Side-chain changes in an antibody Fv designed against an anti-sigma factor antagonist

The starting design was an antibody Fv, with heavy (HC) and light (LC) variable domains, modelled against an anti-sigma factor antagonist from Streptomycetaceae. All structures and binding outcomes here were computed, and none was measured.

Target sequence: MTQISPSHIDPSSRATLTTARIGSVLVLRLAGELDLASGTILDEASATDASMIVFDLSRLDFCDSTGLNILLRLRLDAERRGIPVHVAAAPRQVARLLEITGAAQIFPMHDSVETAMSTLSGEQG

Starting design: VH: EVKLLESGGGLVQPGGSLKLSCAASGFTFSNYWMNWVRQAPGKGLEWIGEISRSSKFINYTPSLKDKFIISRDNAKNTLYLQMIKVRSEDTALYYCVRDTPGLAALYSWGQGTLVTVSA VL: QAVVTQESALTTSPGETVTLTCRSSTGAMTYRRYANWVQEKPDHLFTGLIGGATNRLPGVPARFSGSLIGDKAALTITGAQTEDEAIYFCALAGPFHMVFGGGTKLTVL

Computed backbone of the complex, before any changes:
Amino acid sequence: MTQISPSHIDPSSRATLTTARIGSVLVLRLAGELDLASGTILDEASATDASMIVFDLSRLDFCDSTGLNILLRLRLDAERRGIPVHVAAAPRQVARLLEITGAAQIFPMHDSVETAMSTLSGEQG
Amino acid sequence: EVKLLESGGGLVQPGGSLKLSCAASGFTFSNYWMNWVRQAPGKGLEWIGEISRSSKFINYTPSLKDKFIISRDNAKNTLYLQMIKVRSEDTALYYCVRDTPGLAALYSWGQGTLVTVSA
Amino acid sequence: QAVVTQESALTTSPGETVTLTCRSSTGAMTYRRYANWVQEKPDHLFTGLIGGATNRLPGVPARFSGSLIGDKAALTITGAQTEDEAIYFCALAGPFHMVFGGGTKLTVL
């Protein structure tokens, strides 16, 4: 079994996750709608080791307070393991949620995954 | 009453620079995303860009990126547009626009300031 | 970049229902789902009417409504009035920018 069908991930969920590794950086690309139905979407990623985790939000259409809590929970777990978590490419509507909730002050925010990854060049910025 | 008053327009030569201002009153400026929009003579509207409440997020029309710099000073209730190396096609009325809370809609508009680029 | 297309002109009469449409060249759902409608009256008097494709903004008369029809955003004026004679711009919002249509001149005779 090489692929779990979308019907096994929670058919009410609009969110999908694509995972990529670029060197020691784990990139988590979220697409669709991140909400209450997305509760387990990050479970496997939270156990993965990396030098940095970057949420790529460029394809995220919707995120409510429940969706945001899913991101914050991964951040909490990753940072307990010494893994910084950054956010890249938040679309306009998601950016408004991040700003009004204060999450934009919690996550290092970047215009792109590439910019987020540049923080590992040995400069402390 | 919401008031948005643009200023700083005028005659500028090609290759020059100009900084536009928008004075805001009648609302809590720091709670709103702000926008710049322009209209060339006899033409439609072109969205230039937007800036978030704390300037954490700034977005531009892709073809206008690097031609304009949007900034704000929340202590002065003022929105800014820096124009760089202007060209004749930048001749337009420039509007300051406040969004709608929660909808990101282009609700409240200023009267505009005219920029004329002429040799 | 997406091109946003609107009817160039429409004519209606007082009391009639008229629908203006707005379409992205890409047909992308994100663009039309976040549609804005803006009214321009003489001497560059702009005000927003609709945000988020369907949400009437404060102070906008109930005769204005926004909807999604197929791959288009739509502005409907139910029972048009003479003061509705204006230019109506659609703006479709992508994830990182907005694009205006060319505007529809509505004549109310």
């Amino acid at each position: 079994m090489t692929q779990i069908s979308p019907s096994h991930i929670d058919p009410s969920s609009r969110a999908t996750l694509t995972t990529a590794r670029i060197g020691s950086v784990l990139v988590l690309r979220l697409a669709g709608e991140l909400d209450l139905a997305s509760g387990t979407i990050l479970d496997e990623a939270s156990a993965t080791d990396a030098s940095m985790i970057v949420f790529d939000l460029s394809r995220l259409d919707f995120c409510d307070s429940t969706g945001l809590n899913i991101l914050l929970r991964l951040r909490l777990d990753a940072e307990r393991r010494g893994i910084p978590v950054h956010v890249a490419a938040a679309p306009r509507q998601v950016a408004r949620l991040l700003e009004i909730t204060g999450a934009a002050q919690i996550f290092p925010m970047h215009d792109s995954v590439e910019t987020a990854m540049s923080t590992l060049s040995g400069e402390q910025g | 009453e919401v008031k948005l008053l643009e200023s700083g327009g005028g005659l500028v030569q090609p290759g020059g620079s100009l900084k536009l201002s928008c004075a805001a009153s009648g609302f809590t400026f720091s709670n709103y995303w702000m926008n710049w929009v322009r209209q060339a003579p006899g033409k439609g509207l072109e969205w230039i860009g937007e800036i978030s409440r704390s300037s954490k997020f700034i977005n531009y029309t892709p073809s206008l990126k690097d031609k304009f710099i949007i900034s704000r000073d929340n202590a002065k209730n003022t929105l800014y547009l820096q124009m760089i190396k202007v060209r004749s096609e930048d001749t337009a009325l420039y509007y300051c626009v406040r969004d709608t809370p929660g909808l990101a809609a282009l609700y409240s508009w200023g009267q505009g300031t005219l920029v004329t680029v002429s040799a | 970049q997406a091109v946003v297309t609107q009817e160039s002109a429409l004519t209606t009469s007082p009391g009639e229902t008229v629908t203006l449409t707005c379409r992205s060249s890409t047909g992308a759902m994100t663009y039309r789902r976040y549609a804005n409608w803006v009214q321009e009256k003489p001497d560059h008097l702009f005000t927003g009417l609709i945000g988020g494709a369907t949400n009437r903004l404060p102070g906008v008369p109930a005769r204005f409504s926004g909807s999604l029809i197929g791959d288009k955003a739509a502005l409907t004026i139910t029972g048009a009035q003479t003061e509705d004679e204006a230019i109506y711009f659609c703006a479709l919002a992508g994830p990182f920018h907005m694009v205006f249509g060319g505007g529809t001149k509505l004549t109310v005779l």

Numbering runs sequentially along each chain and follows no antibody scheme. The Fv sat on a target helix and its neighbouring loops. HC Glu50 and Asp99 paired with the helix's arginines, HC Trp33 and CDR-H2 hydrogen-bonded to target Glu99, and HC Phe57 lay against target Ala95, Ala104 and Met109. LC CDR-L3 covered the loop around target Pro91, while CDR-L1 reached target Glu33 and Asp61. Each variant was made from, and compared with, the best design so far (the incumbent).

Variant 1. HC W33Y/S52K brought a large predicted loss and was discarded. HC Trp33 had rested on target Ala95 and Arg96, and it and HC Ser52 had hydrogen-bonded to target Glu99. The variant could not be placed reliably. A smaller ring or a crowded lysine might be responsible, but the changes were not separated.

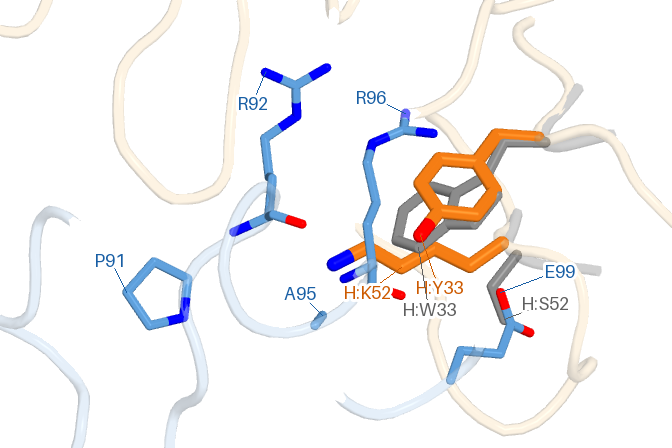
HC W33Y/S52K laid onto the incumbent's pose near target Ala95, Arg96 and Glu99, with old side chains gray, new ones orange and target residues blue. Throughout, dashed lines are the polar contacts of just the one model drawn; the description keeps to bonds found in a majority of the models.

Variant 2. With HC F57D, computed binding went down sharply, and the incumbent stood. The phenyl ring had covered target Ala95, Ala104 and Met109, whereas the aspartate variant had no dependable binding geometry. A short, charged side chain probably suits this nonpolar patch poorly, because burial strips it of water.

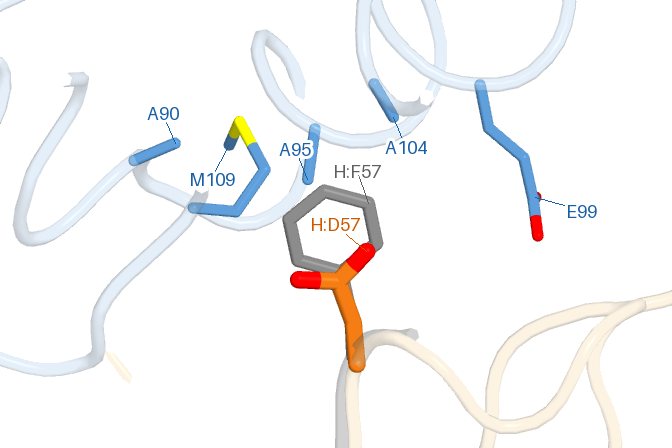
HC F57D laid onto the incumbent's pose near target Ala95, Ala104 and Met109.

Variant 3. LC F96G scored far below the incumbent and was dropped. LC Phe96 had nestled against target Ser58, Ala89, Ala90 and Pro91, and with glycine the model's placement of the Fv was uncertain. Removing the ring presumably left that surface uncovered and may also have loosened CDR-L3.

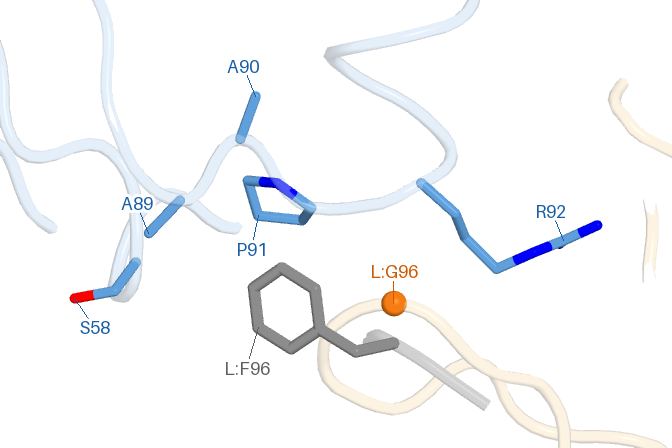
LC F96G beside target Ser58, Ala89, Ala90 and Pro91.

Variant 4. HC D99E/LC M98E was predicted to be beneficial and became the incumbent. The longer acid at HC 99 kept the salt bridge to target Arg96, while LC 98 traded simple packing on target Arg92 for a salt bridge. That new charge pair is a plausible source of the gain, although neither change was tested alone.

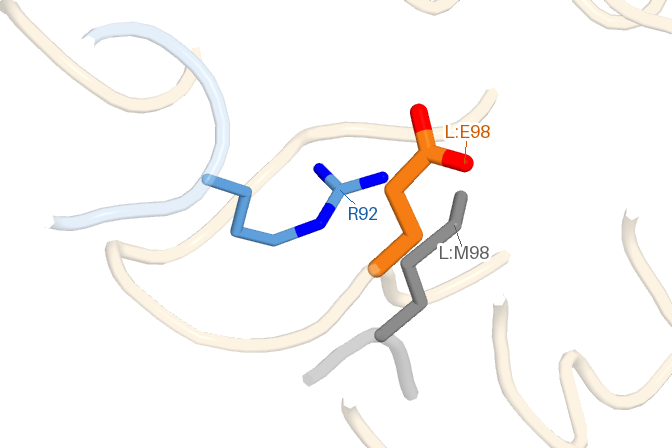
LC M98E beside target Arg92.

Variant 5. LC P95K raised computed binding and was carried forward. Like the proline, the lysine touched target Pro91 and made a main-chain hydrogen bond with target Arg92. It also formed a salt bridge with target Asp61 and hydrogen-bonded to the backbone of target Arg59, so its reach and charge probably let it engage a further loop. Elsewhere, LC Arg32 gained a salt bridge to target Asp35.

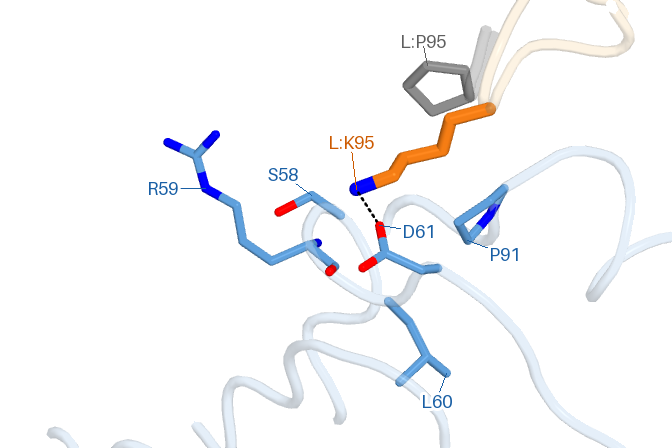
LC P95K beside target Arg59, Asp61 and Pro91.

Variant 6. LC F96L/E98D was predicted to destabilize the complex and was not kept. The shorter acid still paired with target Arg92, but leucine only grazed target Pro91 and Arg92, giving up the ring's packing on target Ser58 and Ala90. Poorer coverage seems the likelier cause, though the aspartate may have contributed.

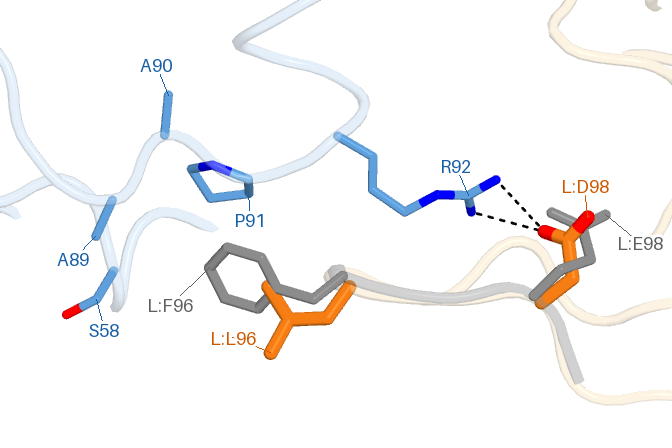
LC F96L/E98D beside target Ser58, Ala90, Pro91 and Arg92.

Variant 7. For HC S52T/LC R32I the predicted loss was large, leaving the incumbent in place. HC Ser52 had only brushed target Glu99, while LC Arg32 had paired with target Glu33 and Asp35 and leaned on target Phe62. No trustworthy arrangement emerged for the variant. Isoleucine cannot balance those acids, which may explain the loss, but crowding by threonine was not excluded.

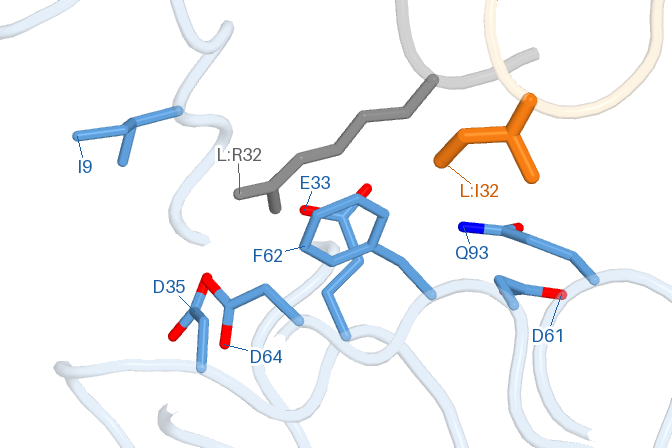
LC R32I beside target Glu33, Asp35 and Phe62.

Variant 8. HC E99Y/LC A93D was predicted to be neutral and was not adopted. The tyrosine lay against target Arg96 in place of a salt bridge, and HC Glu50 and Ala104 lost their contacts with that arginine. Meanwhile LC 93, formerly in faint contact with target Arg92, formed salt bridges to it and to target Arg96. Moving an acid between chains may have balanced the losses.

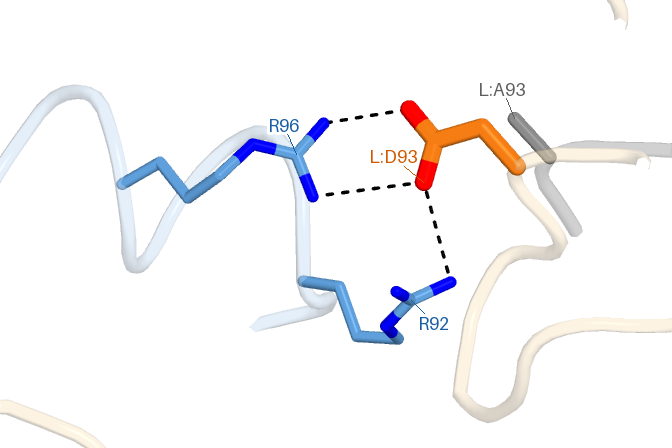
LC A93D beside target Arg92 and Arg96.

Variant 9. LC A93S left computed binding essentially unchanged, so the alanine stayed. Serine added a hydrogen bond to target Arg92. That arginine already had acidic partners, and the new bond perhaps did little more than repay the cost of desolvating a hydroxyl.

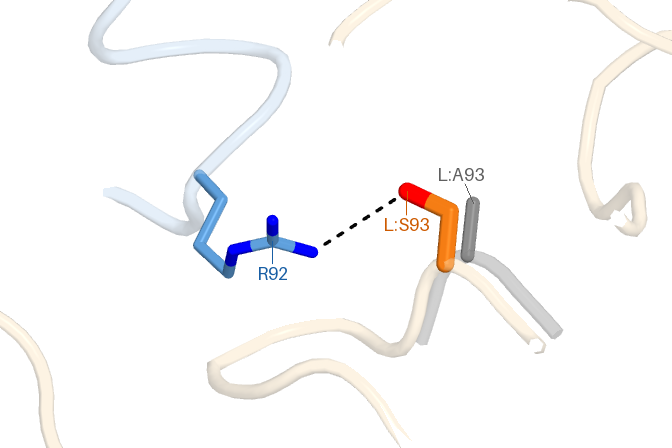
LC A93S beside target Arg92.

Variant 10. LC K95V was predicted to be strongly deleterious and was discarded. Valine preserved the packing on target Pro91 and the main-chain bond with target Arg92, but lost the lysine's links to target Arg59 and Asp61. This suggests that the long, charged side chain supplied what a short, nonpolar one could not.

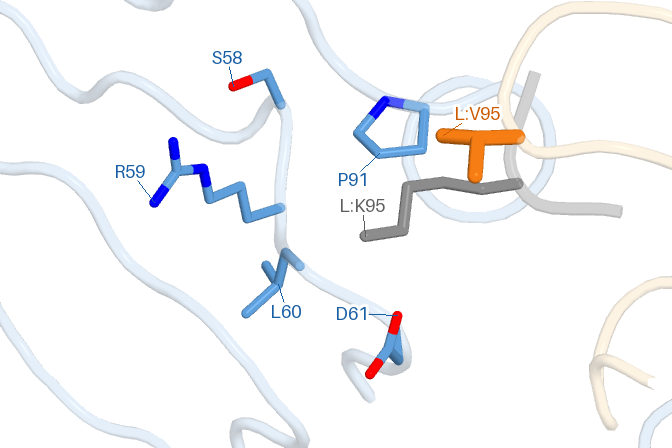
LC K95V beside target Arg59, Asp61 and Pro91.

Variant 11. Computed binding went down steeply with HC E50N/LC F96Y, and the incumbent was retained. Neutral asparagine scarcely reached target Arg92 and Arg96, with which HC Glu50 had formed salt bridges. The tyrosine still covered target Ala90 and Pro91 and hydrogen-bonded to the backbone of target Ala89. Removal of the acid was the more probable cause, although salt bridges from HC Arg53 and LC Arg32 also lapsed.

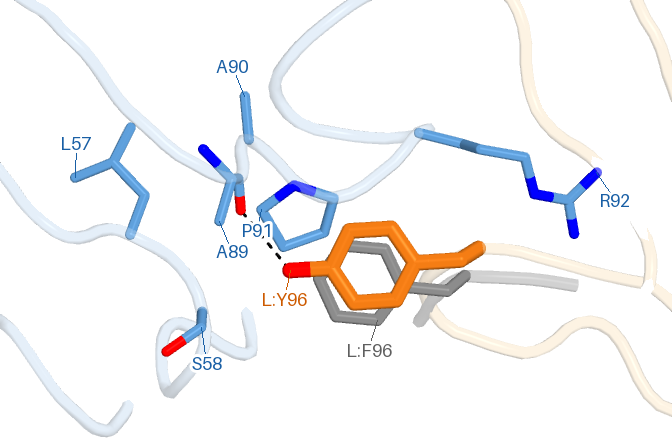
LC F96Y beside target Ala89, Ala90 and Pro91.

Variant 12. HC R53G/K56I gave a predicted gain and became the incumbent. Glycine gave up the arginine's salt bridge to target Glu99 but kept the backbone hydrogen bond, and HC Ser52 and Ser54 added contacts with that glutamate as HC Trp33 lost its bond to it. Isoleucine exchanged the lysine's hydrogen bond to the target Ala104 backbone for packing on that residue, and still touched target Met109. A closer CDR-H2 fit, better nonpolar coverage or both could account for the gain.

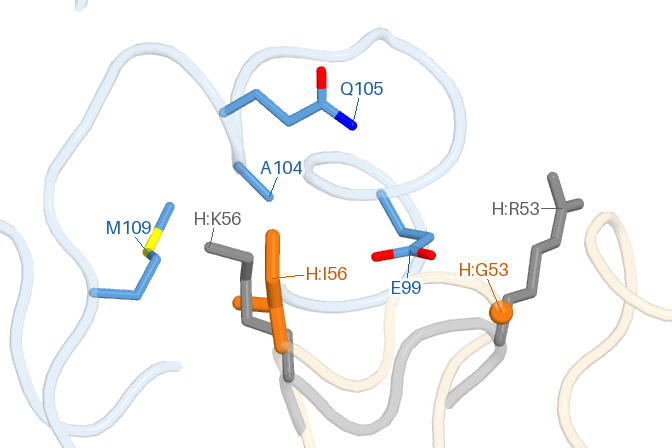
HC R53G/K56I beside target Glu99, Ala104 and Met109.

Variant 13. LC K95R/F96Y scored level with the incumbent and was not carried forward. Arginine maintained the salt bridge to target Asp61 and bonded to the backbone of target Ser58 and Leu60, where lysine had used Arg59 and Leu60. Tyrosine stayed on target Ala89 and Pro91, adding a hydrogen bond to the former's backbone. Conserving the charge and the ring apparently sufficed, which also pointed toward HC E50N as the problem in variant 11.

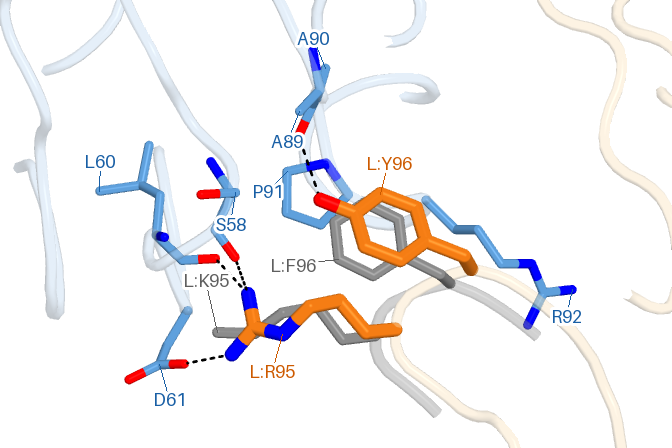
LC K95R/F96Y beside target Ser58, Leu60, Asp61, Ala89 and Pro91.

Variant 14. HC F57V lowered computed binding and was set aside. Phenylalanine had spanned target Ala95, Leu98, Ala104 and Met109, whereas valine just skimmed Ala95 and Met109. HC Ser52 and Gly53 also lost hydrogen bonds to target Glu99, though HC Trp33 regained its own. Taken with variant 2, this suggested that the patch needs bulk as well as nonpolar character.

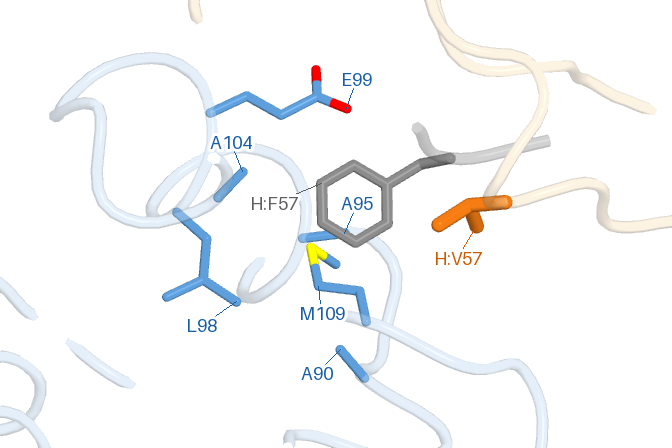
HC F57V beside target Ala95, Leu98, Ala104 and Met109.

Variant 15. HC S52H/LC F96K scored below the incumbent, which was kept. Histidine still hydrogen-bonded to target Glu99, but HC Gly53 and Ser54 no longer did. Lysine abandoned the ring's packing on target Ser58, Ala89 and Pro91 and made only slight contact with the like-charged target Arg92. Either disturbance could have produced the loss.

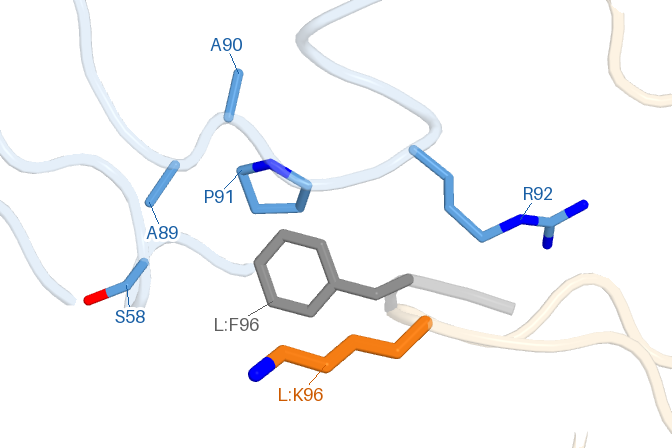
LC F96K beside target Ser58, Ala89, Pro91 and Arg92.

Variant 16. HC A104R/LC G94Q made no appreciable difference to computed binding and was not adopted. Glutamine retained the glycine's backbone hydrogen bond to target Arg92. The new arginine touched target Arg96, as alanine had, but put positive charge near both target arginines. Nearby binder acids may have softened the repulsion, although the contacts did not establish this.

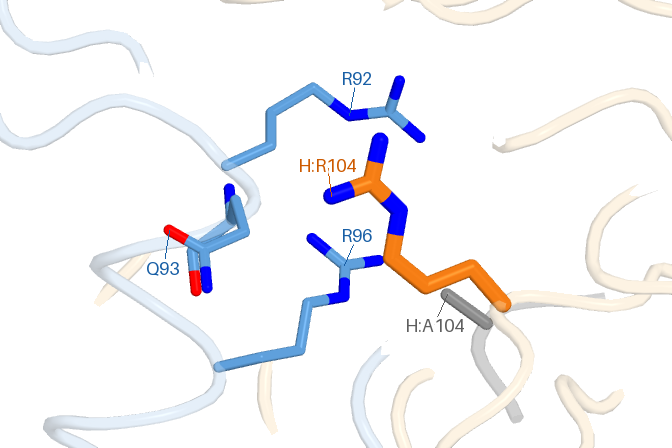
HC A104R beside target Arg92 and Arg96.

Variant 17. LC K95E was predicted to be deleterious, and the lysine was retained. The main-chain bond with target Arg92 survived, but the hydrogen bonds to the target Arg59 and Leu60 backbone vanished, and an acid now faced target Asp61. Repulsion in place of a salt bridge is the likely reason. The contacts did not explain why valine had suffered the larger loss.

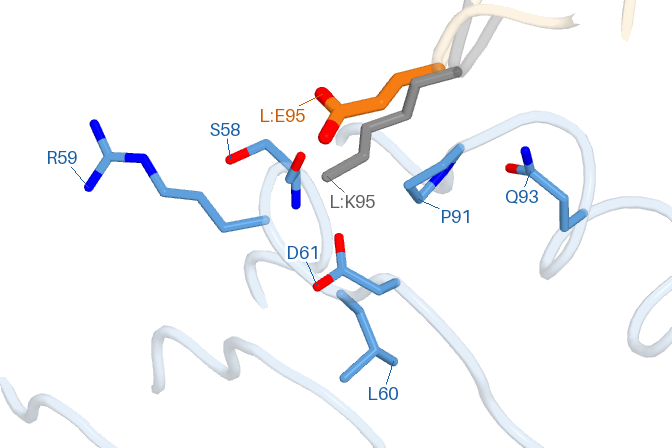
LC K95E beside target Arg59, Leu60 and Asp61.

The best design overall was variant 12, carrying HC R53G/K56I/D99E and LC P95K/M98E. Its computed binding was far above that of the starting design, and its interface was modelled with confidence.

Final design: VH: EVKLLESGGGLVQPGGSLKLSCAASGFTFSNYWMNWVRQAPGKGLEWIGEISGSSIFINYTPSLKDKFIISRDNAKNTLYLQMIKVRSEDTALYYCVRETPGLAALYSWGQGTLVTVSA VL: QAVVTQESALTTSPGETVTLTCRSSTGAMTYRRYANWVQEKPDHLFTGLIGGATNRLPGVPARFSGSLIGDKAALTITGAQTEDEAIYFCALAGKFHEVFGGGTKLTVL

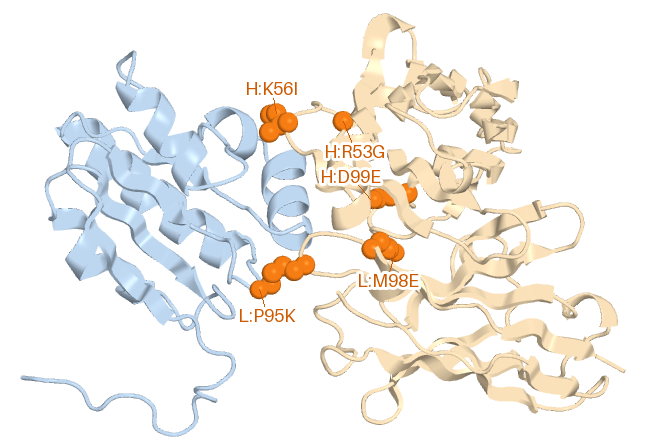
The final complex, with the target pale blue, the binder pale orange and side chains that differ from the start as orange spheres.

The predictions favored acids around target Arg92 and Arg96, supplied by HC Glu50, HC Glu99 and LC Glu98, although HC 99 could lose its charge when LC 93 gained one. They favored a long, basic side chain at LC 95 facing target Asp61, and probably arginine at LC 32 near target Glu33. Aromatic rings were preferred on the nonpolar surfaces: phenylalanine or tyrosine at LC 96 over target Ala89 and Pro91, and phenylalanine at HC 57, beside HC Ile56, over target Ala104 and Met109. Target Glu99 was well served by small residues at HC 52 to 54, with HC Trp33 on the adjacent helix surface.

The predictions disfavored shrinking or charging the rings at HC 57 and LC 96, and removing or reversing the charge at LC 95. Neutralizing HC Glu50, enlarging HC Ser52 and replacing HC Trp33 or LC Arg32 also accompanied predicted losses, though only in combination with other changes.